# Shaping a minibinder for a helix-turn-helix protein

The surface our binder covers lies mainly in the C-terminal part of a helix-turn-helix protein from unclassified Oscillospiraceae. There, helices and their connecting loops present hydrophobic side chains alongside polar and charged ones. The sequence shown may be just one domain of the protein.

Target sequence: MKKSERAIRNDYLPVASVFGRNIKSFRNIDGSSIRDFSKKIRYDRNRLSDLEEGFQNIRLSTAIRIAKAIDVRLDLLFDKSFIDDHERFLHEHFINLDYLSLFISNVEKKIKNSSLKKTNTFSHTEKAFRILGHKVSDPMIGSLGEMAEELNVPLSELLKEKNS

Starting binder, 90 residues: DDDDDDDDRDDDADLERLKALMEAEFDRTLSERGEGISPEAREHFRSLVAAIFTLLRMLARGEDGMDPEVVQDALDALAAMRELVEEEAQ

The predicted pose of the binder on its target:
Amino acid sequence: MKKSERAIRNDYLPVASVFGRNIKSFRNIDGSSIRDFSKKIRYDRNRLSDLEEGFQNIRLSTAIRIAKAIDVRLDLLFDKSFIDDHERFLHEHFINLDYLSLFISNVEKKIKNSSLKKTNTFSHTEKAFRILGHKVSDPMIGSLGEMAEELNVPLSELLKEKNS
Amino acid sequence: DDDDDDDDRDDDADLERLKALMEAEFDRTLSERGEGISPEAREHFRSLVAAIFTLLRMLARGEDGMDPEVVQDALDALAAMRELVEEEAQ
Repeated sequence: MKKSERAIRNDYLPVASVFGRNIKSFRNIDGSSIRDFSKKIRYDRNRLSDLEEGFQNIRLSTAIRIAKAIDVRLDLLFDKSFIDDHERFLHEHFINLDYLSLFISNVEKKIKNSSLKKTNTFSHTEKAFRILGHKVSDPMIGSLGEMAEELNVPLSELLKEKNS
Repeated sequence: DDDDDDDDRDDDADLERLKALMEAEFDRTLSERGEGISPEAREHFRSLVAAIFTLLRMLARGEDGMDPEVVQDALDALAAMRELVEEEAQ
């Protein structure tokens, strides 16, 4: 495996830091060593410490795999407040969703709701996101975080099912 | 999983230049039409541009760089949005 100093420097992002701290918090509750935990989540042992410190800009597919392996909802691993609520790790189980489609759908809803008028603009915006979103394959979490920041919305909200 | 050595930075720079050109063209259109375009339409257009270029950056970070067809789809979507903004200014 190969480290990239460029990606590490480019990607100390709040998003990667939140994810890493939540993962570290889970490992501490689980009581696992770096070695055992890296096997559990199928992540390089030599890079797990960097992941926990927020220096790994991982792909969405990798984040999903890790969430599934530890049986925690993906959106909670991006929630800043989750670090301090260890009881939720026990009860907020992984949900197997098409998270990329969910993210794109939630972004579409947020753009729609940020307008003061309902216009034909929304149908063009929805079409643009549908066309372009269909072509996105496996983005890095840093890019998802950038979108969330541009929309002034937490990434965790964009990875959560909505009640409507 | 370990896409740390991604060197698609040239595509990112090209996208930022395209974004700047489109924003400058939008501002020029507003200047030519005076103050007919509402603050809400301006904000919506800028949010759409930002969101679309973030999607384009996600695509460009693929191994082979930006697909010209994807760029054209984004330009078509932005052109449609530009026409709606211009209609509102009339």

All structures and binding effects described here are inferred by computation, and none has been observed experimentally.

Each step applies script-chosen edits to the reference, the best design so far. Edited positions always belong to the binder. The first reference is the starting design, whose placement on the target is uncertain.

## 1. D2A/A50Q/M58L/R61G

With D2A/A50Q/M58L/R61G, predicted binding is reduced. Position 2 is in the N-terminal loop, and the others are in helix 2. Glycine tends to destabilize helices, but neither design docks reliably, so no particular edit can be blamed.

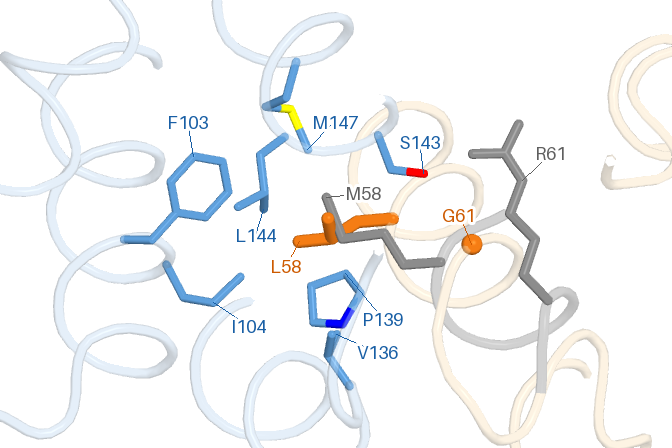
M58L/R61G near target F103, V136, P139 and M147, with old side chains in gray, new ones in orange and target residues in blue. These views use one predicted model apiece and draw its polar contacts as dashes; the text counts only contacts that most of the models share.

## 2. R9A/L55V

R9A/L55V is predicted to be harmful. Helix 1 loses a charge, and helix 2 trades leucine for a shorter, β-branched residue less suited to a helix. There are no dependable contacts to test that explanation against.

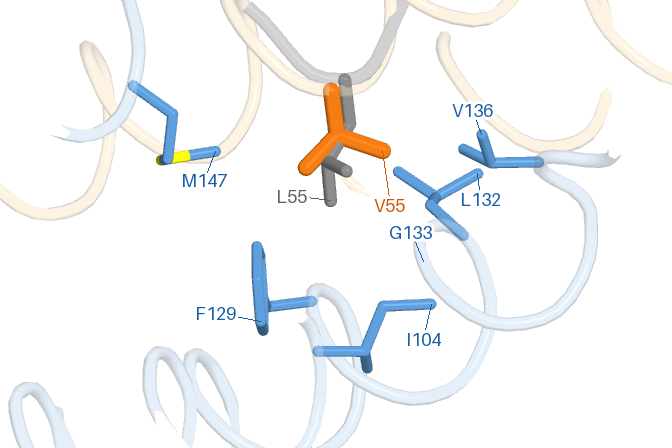
L55V with target F129, L132, V136 and M147.

## 3. T54V/L55K

Computed binding goes down with T54V/L55K. These neighbors in helix 2 change in opposite directions, 54 becoming nonpolar and 55 charged. The binder's position stays unresolved, and the effects cannot be separated.

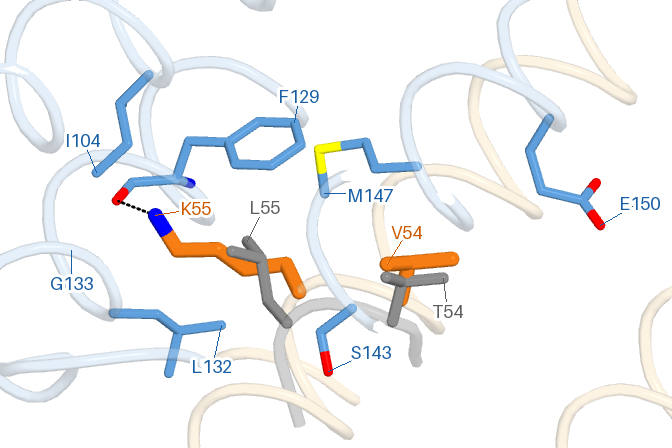
T54V/L55K with target F129, L132, M147 and E150.

## 4. E69D

E69D leaves predicted binding essentially unchanged. It shortens an acidic side chain in helix 3 while preserving its charge, and the docking remains uncertain. We keep the reference.

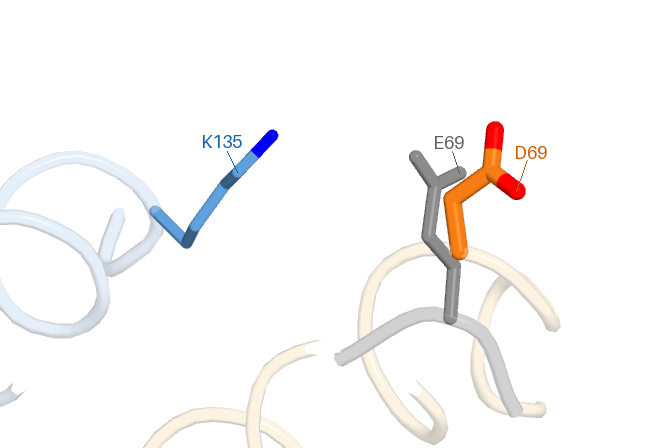
E69D beside target K135.

## 5. D4R

D4R is predicted to be harmless, though it brings no clear gain. Reversing this charge in helix 1 does not settle the binder onto the target, and the edit is not kept.

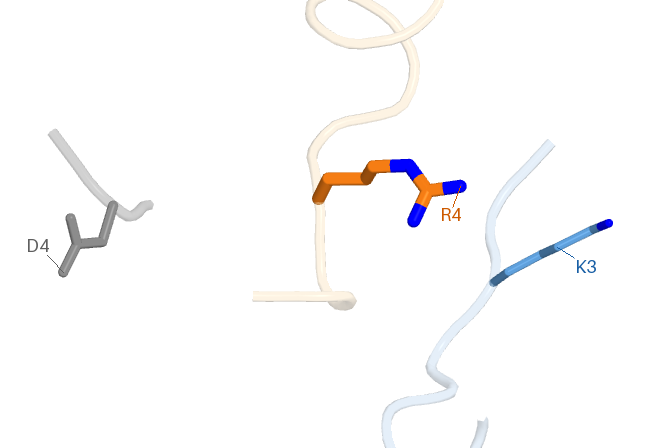
D4R and target K3, with the old binder superimposed on the new pose.

## 6. T54R/M81T

Predicted affinity is lower for T54R/M81T. Helix 2 gains a long, positive side chain, and helix 3 loses a flexible hydrophobic one. Without a trustworthy interface, the cause remains open.

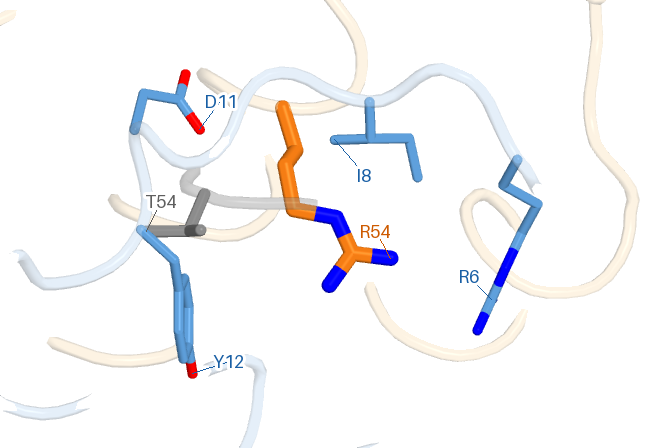
T54R near target R6, I8, D11 and Y12, with the old binder superimposed on the new pose.

## 7. S47D/M58R

S47D/M58R reduces predicted binding. Both edits put charges on helix 2. Charges are costly to bury without a partner, but the placement is too doubtful to say whether that happens here.

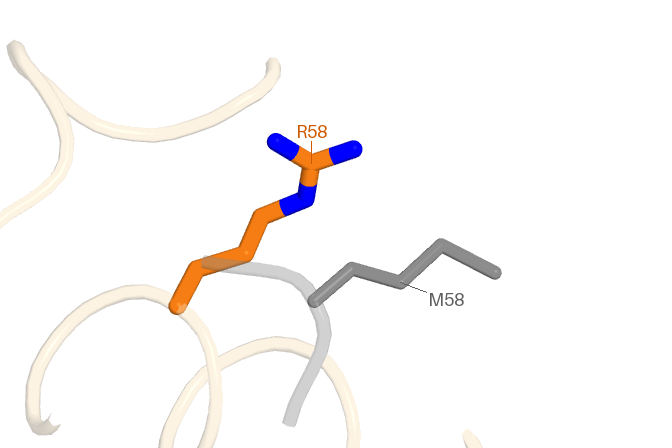
M58R, with the old binder superimposed on the new pose and no target residue close enough to draw.

## 8. D2L/L55K

For D2L/L55K, computed binding goes down, again with no reliable docking. This is another loss involving leucine 55 of helix 2, which may therefore be worth keeping. However, it has always been changed together with another residue, here one in the N-terminal loop.

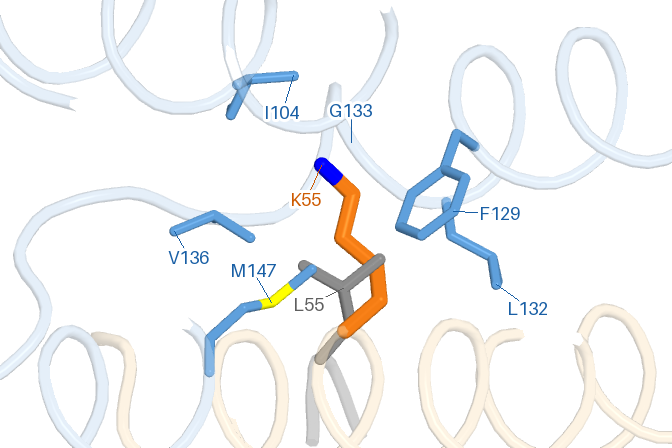
L55K with target I104, F129, L132 and V136.

## 9. D3E

With D3E, predicted binding is about the same. One acid replaces another in the N-terminal loop, and no definite interface emerges. The starting design remains the reference.

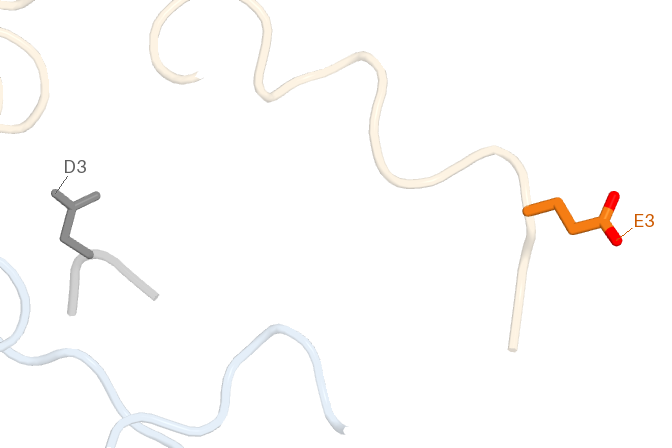
D3E, with the old binder superimposed on the new pose and no target residue near enough to show.

## 10. T54L/L84A

T54L/L84A improves predicted binding, and the binder now has a placement we can interpret. L54 in helix 2 rests against target E146, M147 and E150, while A84 in helix 3 meets target N120 and T121.

Leucine favors helices and can cover both a methionine and the nonpolar stems of glutamates. The smaller alanine may let helix 3 approach more closely. Either edit could be responsible, and both enter the reference.

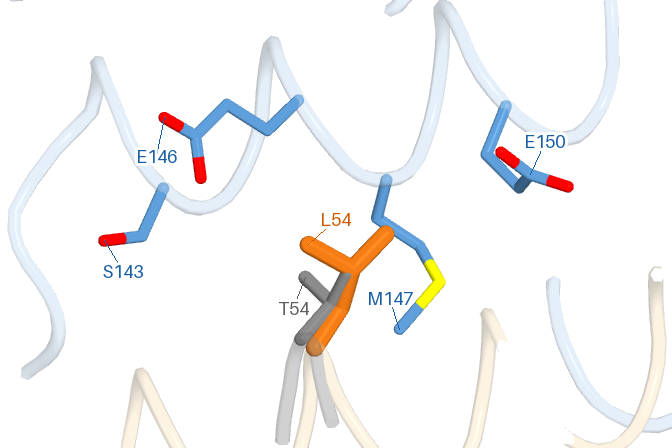
T54L with target S143, E146, M147 and E150.

## 11. R61E

Predicted affinity is higher with R61E. The arginine in helix 2 only grazes target R59 and S143. The glutamate lies against target M140 and hydrogen bonds to that residue's backbone and to target S143, while its own backbone bonds to target R59.

Elsewhere, binder R46 gains a salt bridge and S47 a hydrogen bond to target E150, which L54 no longer touches. Binder R57 gains a hydrogen bond to target S143. This lone edit earns the credit, probably because a carboxylate accepts hydrogen bonds that arginine cannot. It is carried forward.

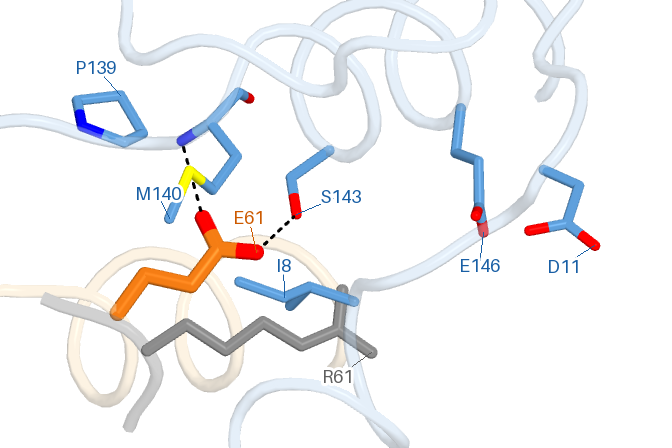
R61E with target P139, M140, S143 and E146.

## 12. M58Q/E63D

Computed binding goes down sharply with M58Q/E63D, and the docking becomes unreliable again. In the reference, M58 of helix 2 nestles among target F103, V136, P139, S143, L144 and M147, whereas E63, in a loop, just brushes target S137.

A polar amide in that largely hydrophobic pocket is the likelier cause, although the edits are not tested separately.

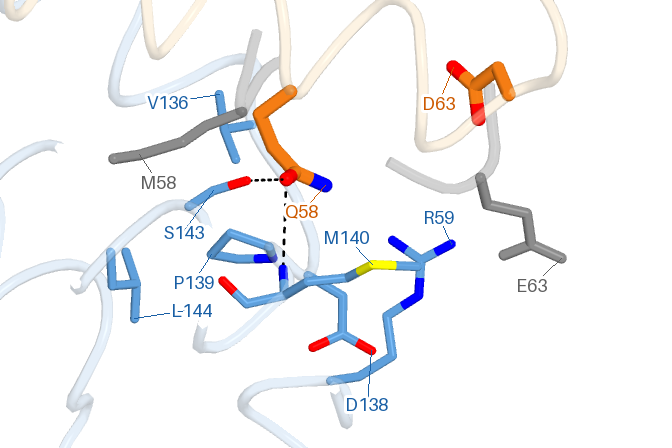
M58Q/E63D with target R59, V136, P139, S143 and L144.

## 13. S47I/L59Q

S47I/L59Q is predicted to be helpful. Both positions are in helix 2. Binder S47 hydrogen bonds to target E150, whereas isoleucine makes only glancing contact with E150 and L151. Binder L59 touches target L132, K135 and V136, and glutamine retains only K135. Binder A77 and E88 also lose contact with target A128 and T119, respectively.

These thinner contacts do not explain the gain. Both edits join the reference.

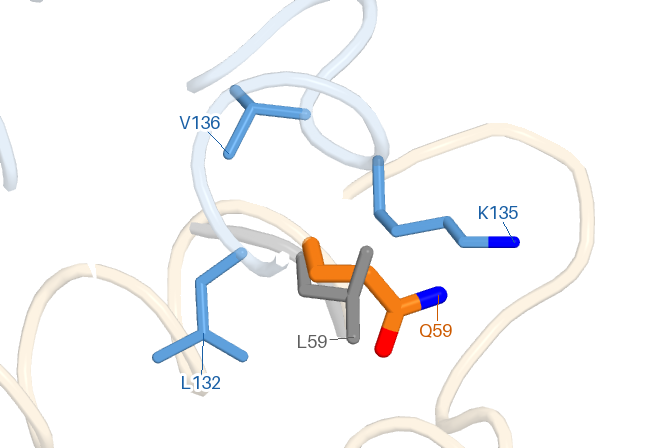
L59Q with target L132, K135 and V136.

## 14. F45M/L48Q/A77L/E87S

With F45M/L48Q/A77L/E87S, predicted binding is improved. In helix 2, position 45 moves from target T121 to F122. L48 simply leans on target T125, but Q48 hydrogen bonds to the backbone of target F122, H124 and T125, bonds to the T125 side chain and touches S123. An amide both donates and accepts hydrogen bonds, which suits exposed backbone.

In helix 3, A77 scarcely reaches target A128, while the larger leucine fits against K127, A128 and L132. Position 87 has no lasting contact in either form.

Binder H44 and I47 now meet target I111, although H44 loses its bond to target S114, L55 leaves target M147, and M58 leaves target L144. Q48 and L77 are plausible contributors, but neither is isolated. All four edits are kept.

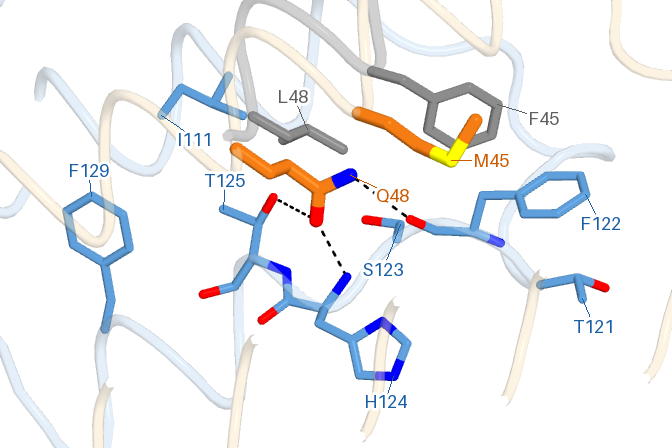
F45M/L48Q with target F122, S123, H124 and T125.

## 15. M45R/A51V/E61W/L77F

Predicted affinity is much lower for M45R/A51V/E61W/L77F, and the binder shifts on the target. In helix 2, R45 gives up methionine's contact with target F122 and hardly reaches N120. W61 has no steady contact, forfeiting the glutamate's hydrogen bonds. V51 adds target I111 and F129 to alanine's contact with M147. In helix 3, F77 keeps only target A128.

Binder H44 and I47 leave target I111, and Q48 loses its bond to the target T125 backbone. New contacts, including H44 with target L116 and Q48 with target T121, apparently do not compensate. Bulkier residues may disturb the fit, but no single edit can be blamed.

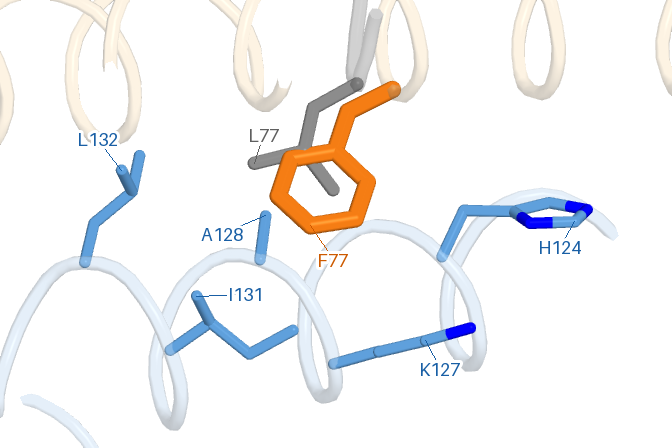
L77F with target K127, A128, I131 and L132.

## 16. R46K/R57H/M81H/E88F

R46K/R57H/M81H/E88F greatly reduces predicted binding. In helix 2, K46 loses arginine's salt bridge to target E150 despite keeping the charge. H57 only skims target S143, where arginine makes a hydrogen bond along with a salt bridge to target E146. Arginine's reach and broad guanidinium group may matter at both sites.

In helix 3, position 81 moves from target H124 to T121, and 88 from target F122 to T119. Binder H44 again leaves target I111, and Q48 loses its T125 backbone bond. The lost salt bridges are likely contributors among several changes.

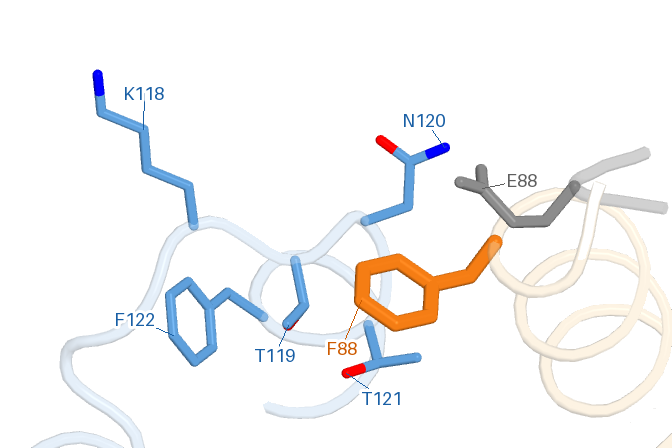
E88F with target T119, N120, T121 and F122.

## 17. I37T/R46A/A50N/A51V

I37T/R46A/A50N/A51V is predicted to be harmful. T37, in a loop, loses isoleucine's contact with target F122. In helix 2, A46 cannot form the salt bridge to target E150, although N50 adds a hydrogen bond to that glutamate, which A50 merely touches.

V51 again reaches target I111 and F129 as well as M147. As in step 15, binder H44 and I47 leave target I111, and Q48 loses its T125 backbone bond; both H44 and Q48 now touch target L116. Valine may crowd its neighbors, though H44 and Q48 lose the same contacts without it in step 16. The reference stands.

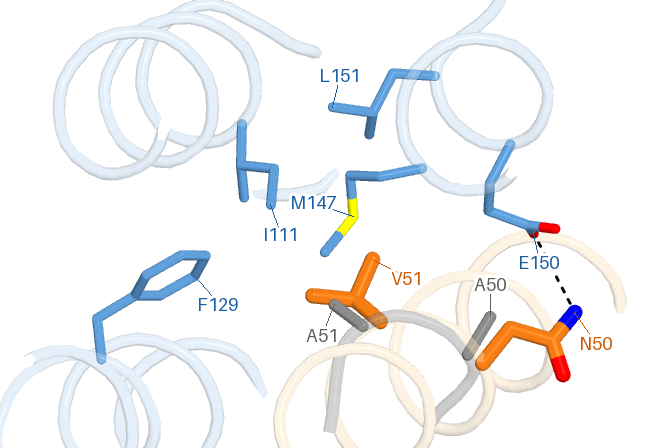
A50N/A51V with target I111, F129, M147 and E150.

## What this target wants from a binder

The best design comes from step 14 and carries F45M/S47I/L48Q/T54L/L59Q/R61E/A77L/L84A/E87S. Its predicted binding is far better than that of the start, and its interface is modelled with confidence.

Final binder: DDDDDDDDRDDDADLERLKALMEAEFDRTLSERGEGISPEAREHMRIQVAAIFLLLRMQAEGEDGMDPEVVQDALDLLAAMREAVESEAQ

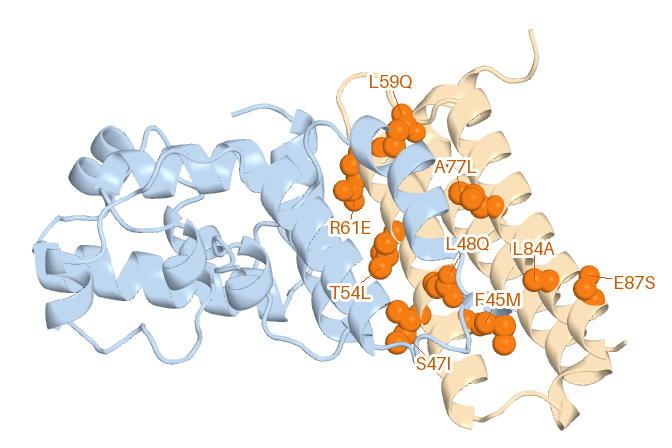
The final complex, with the target in pale blue, the binder in pale orange and side chains that differ from the start as orange spheres.

The predictions favor a hydrophobic face on helix 2. Binder M58 sits among target F103, V136 and P139, L55 against F129 and L132, L54 and a small A51 against M147, and I47 against I111. Binder I37 and M45 cover target F122, and helix 3 adds L77 against target A128 and L132.

Around this face, they favor well-matched polar groups: glutamate at 61 for the target M140 backbone and S143, glutamine at 48 for the backbone from target F122 to T125, and arginines at 46 and 57 for target E150 and E146.

They argue against polar or charged residues at 55 and 58, extra bulk at 51, aromatic rings at 61 and 77, and replacing either arginine. These cautions all come from combined edits. R61E is the only predicted gain traced to a single edit, which makes it the best-supported lesson.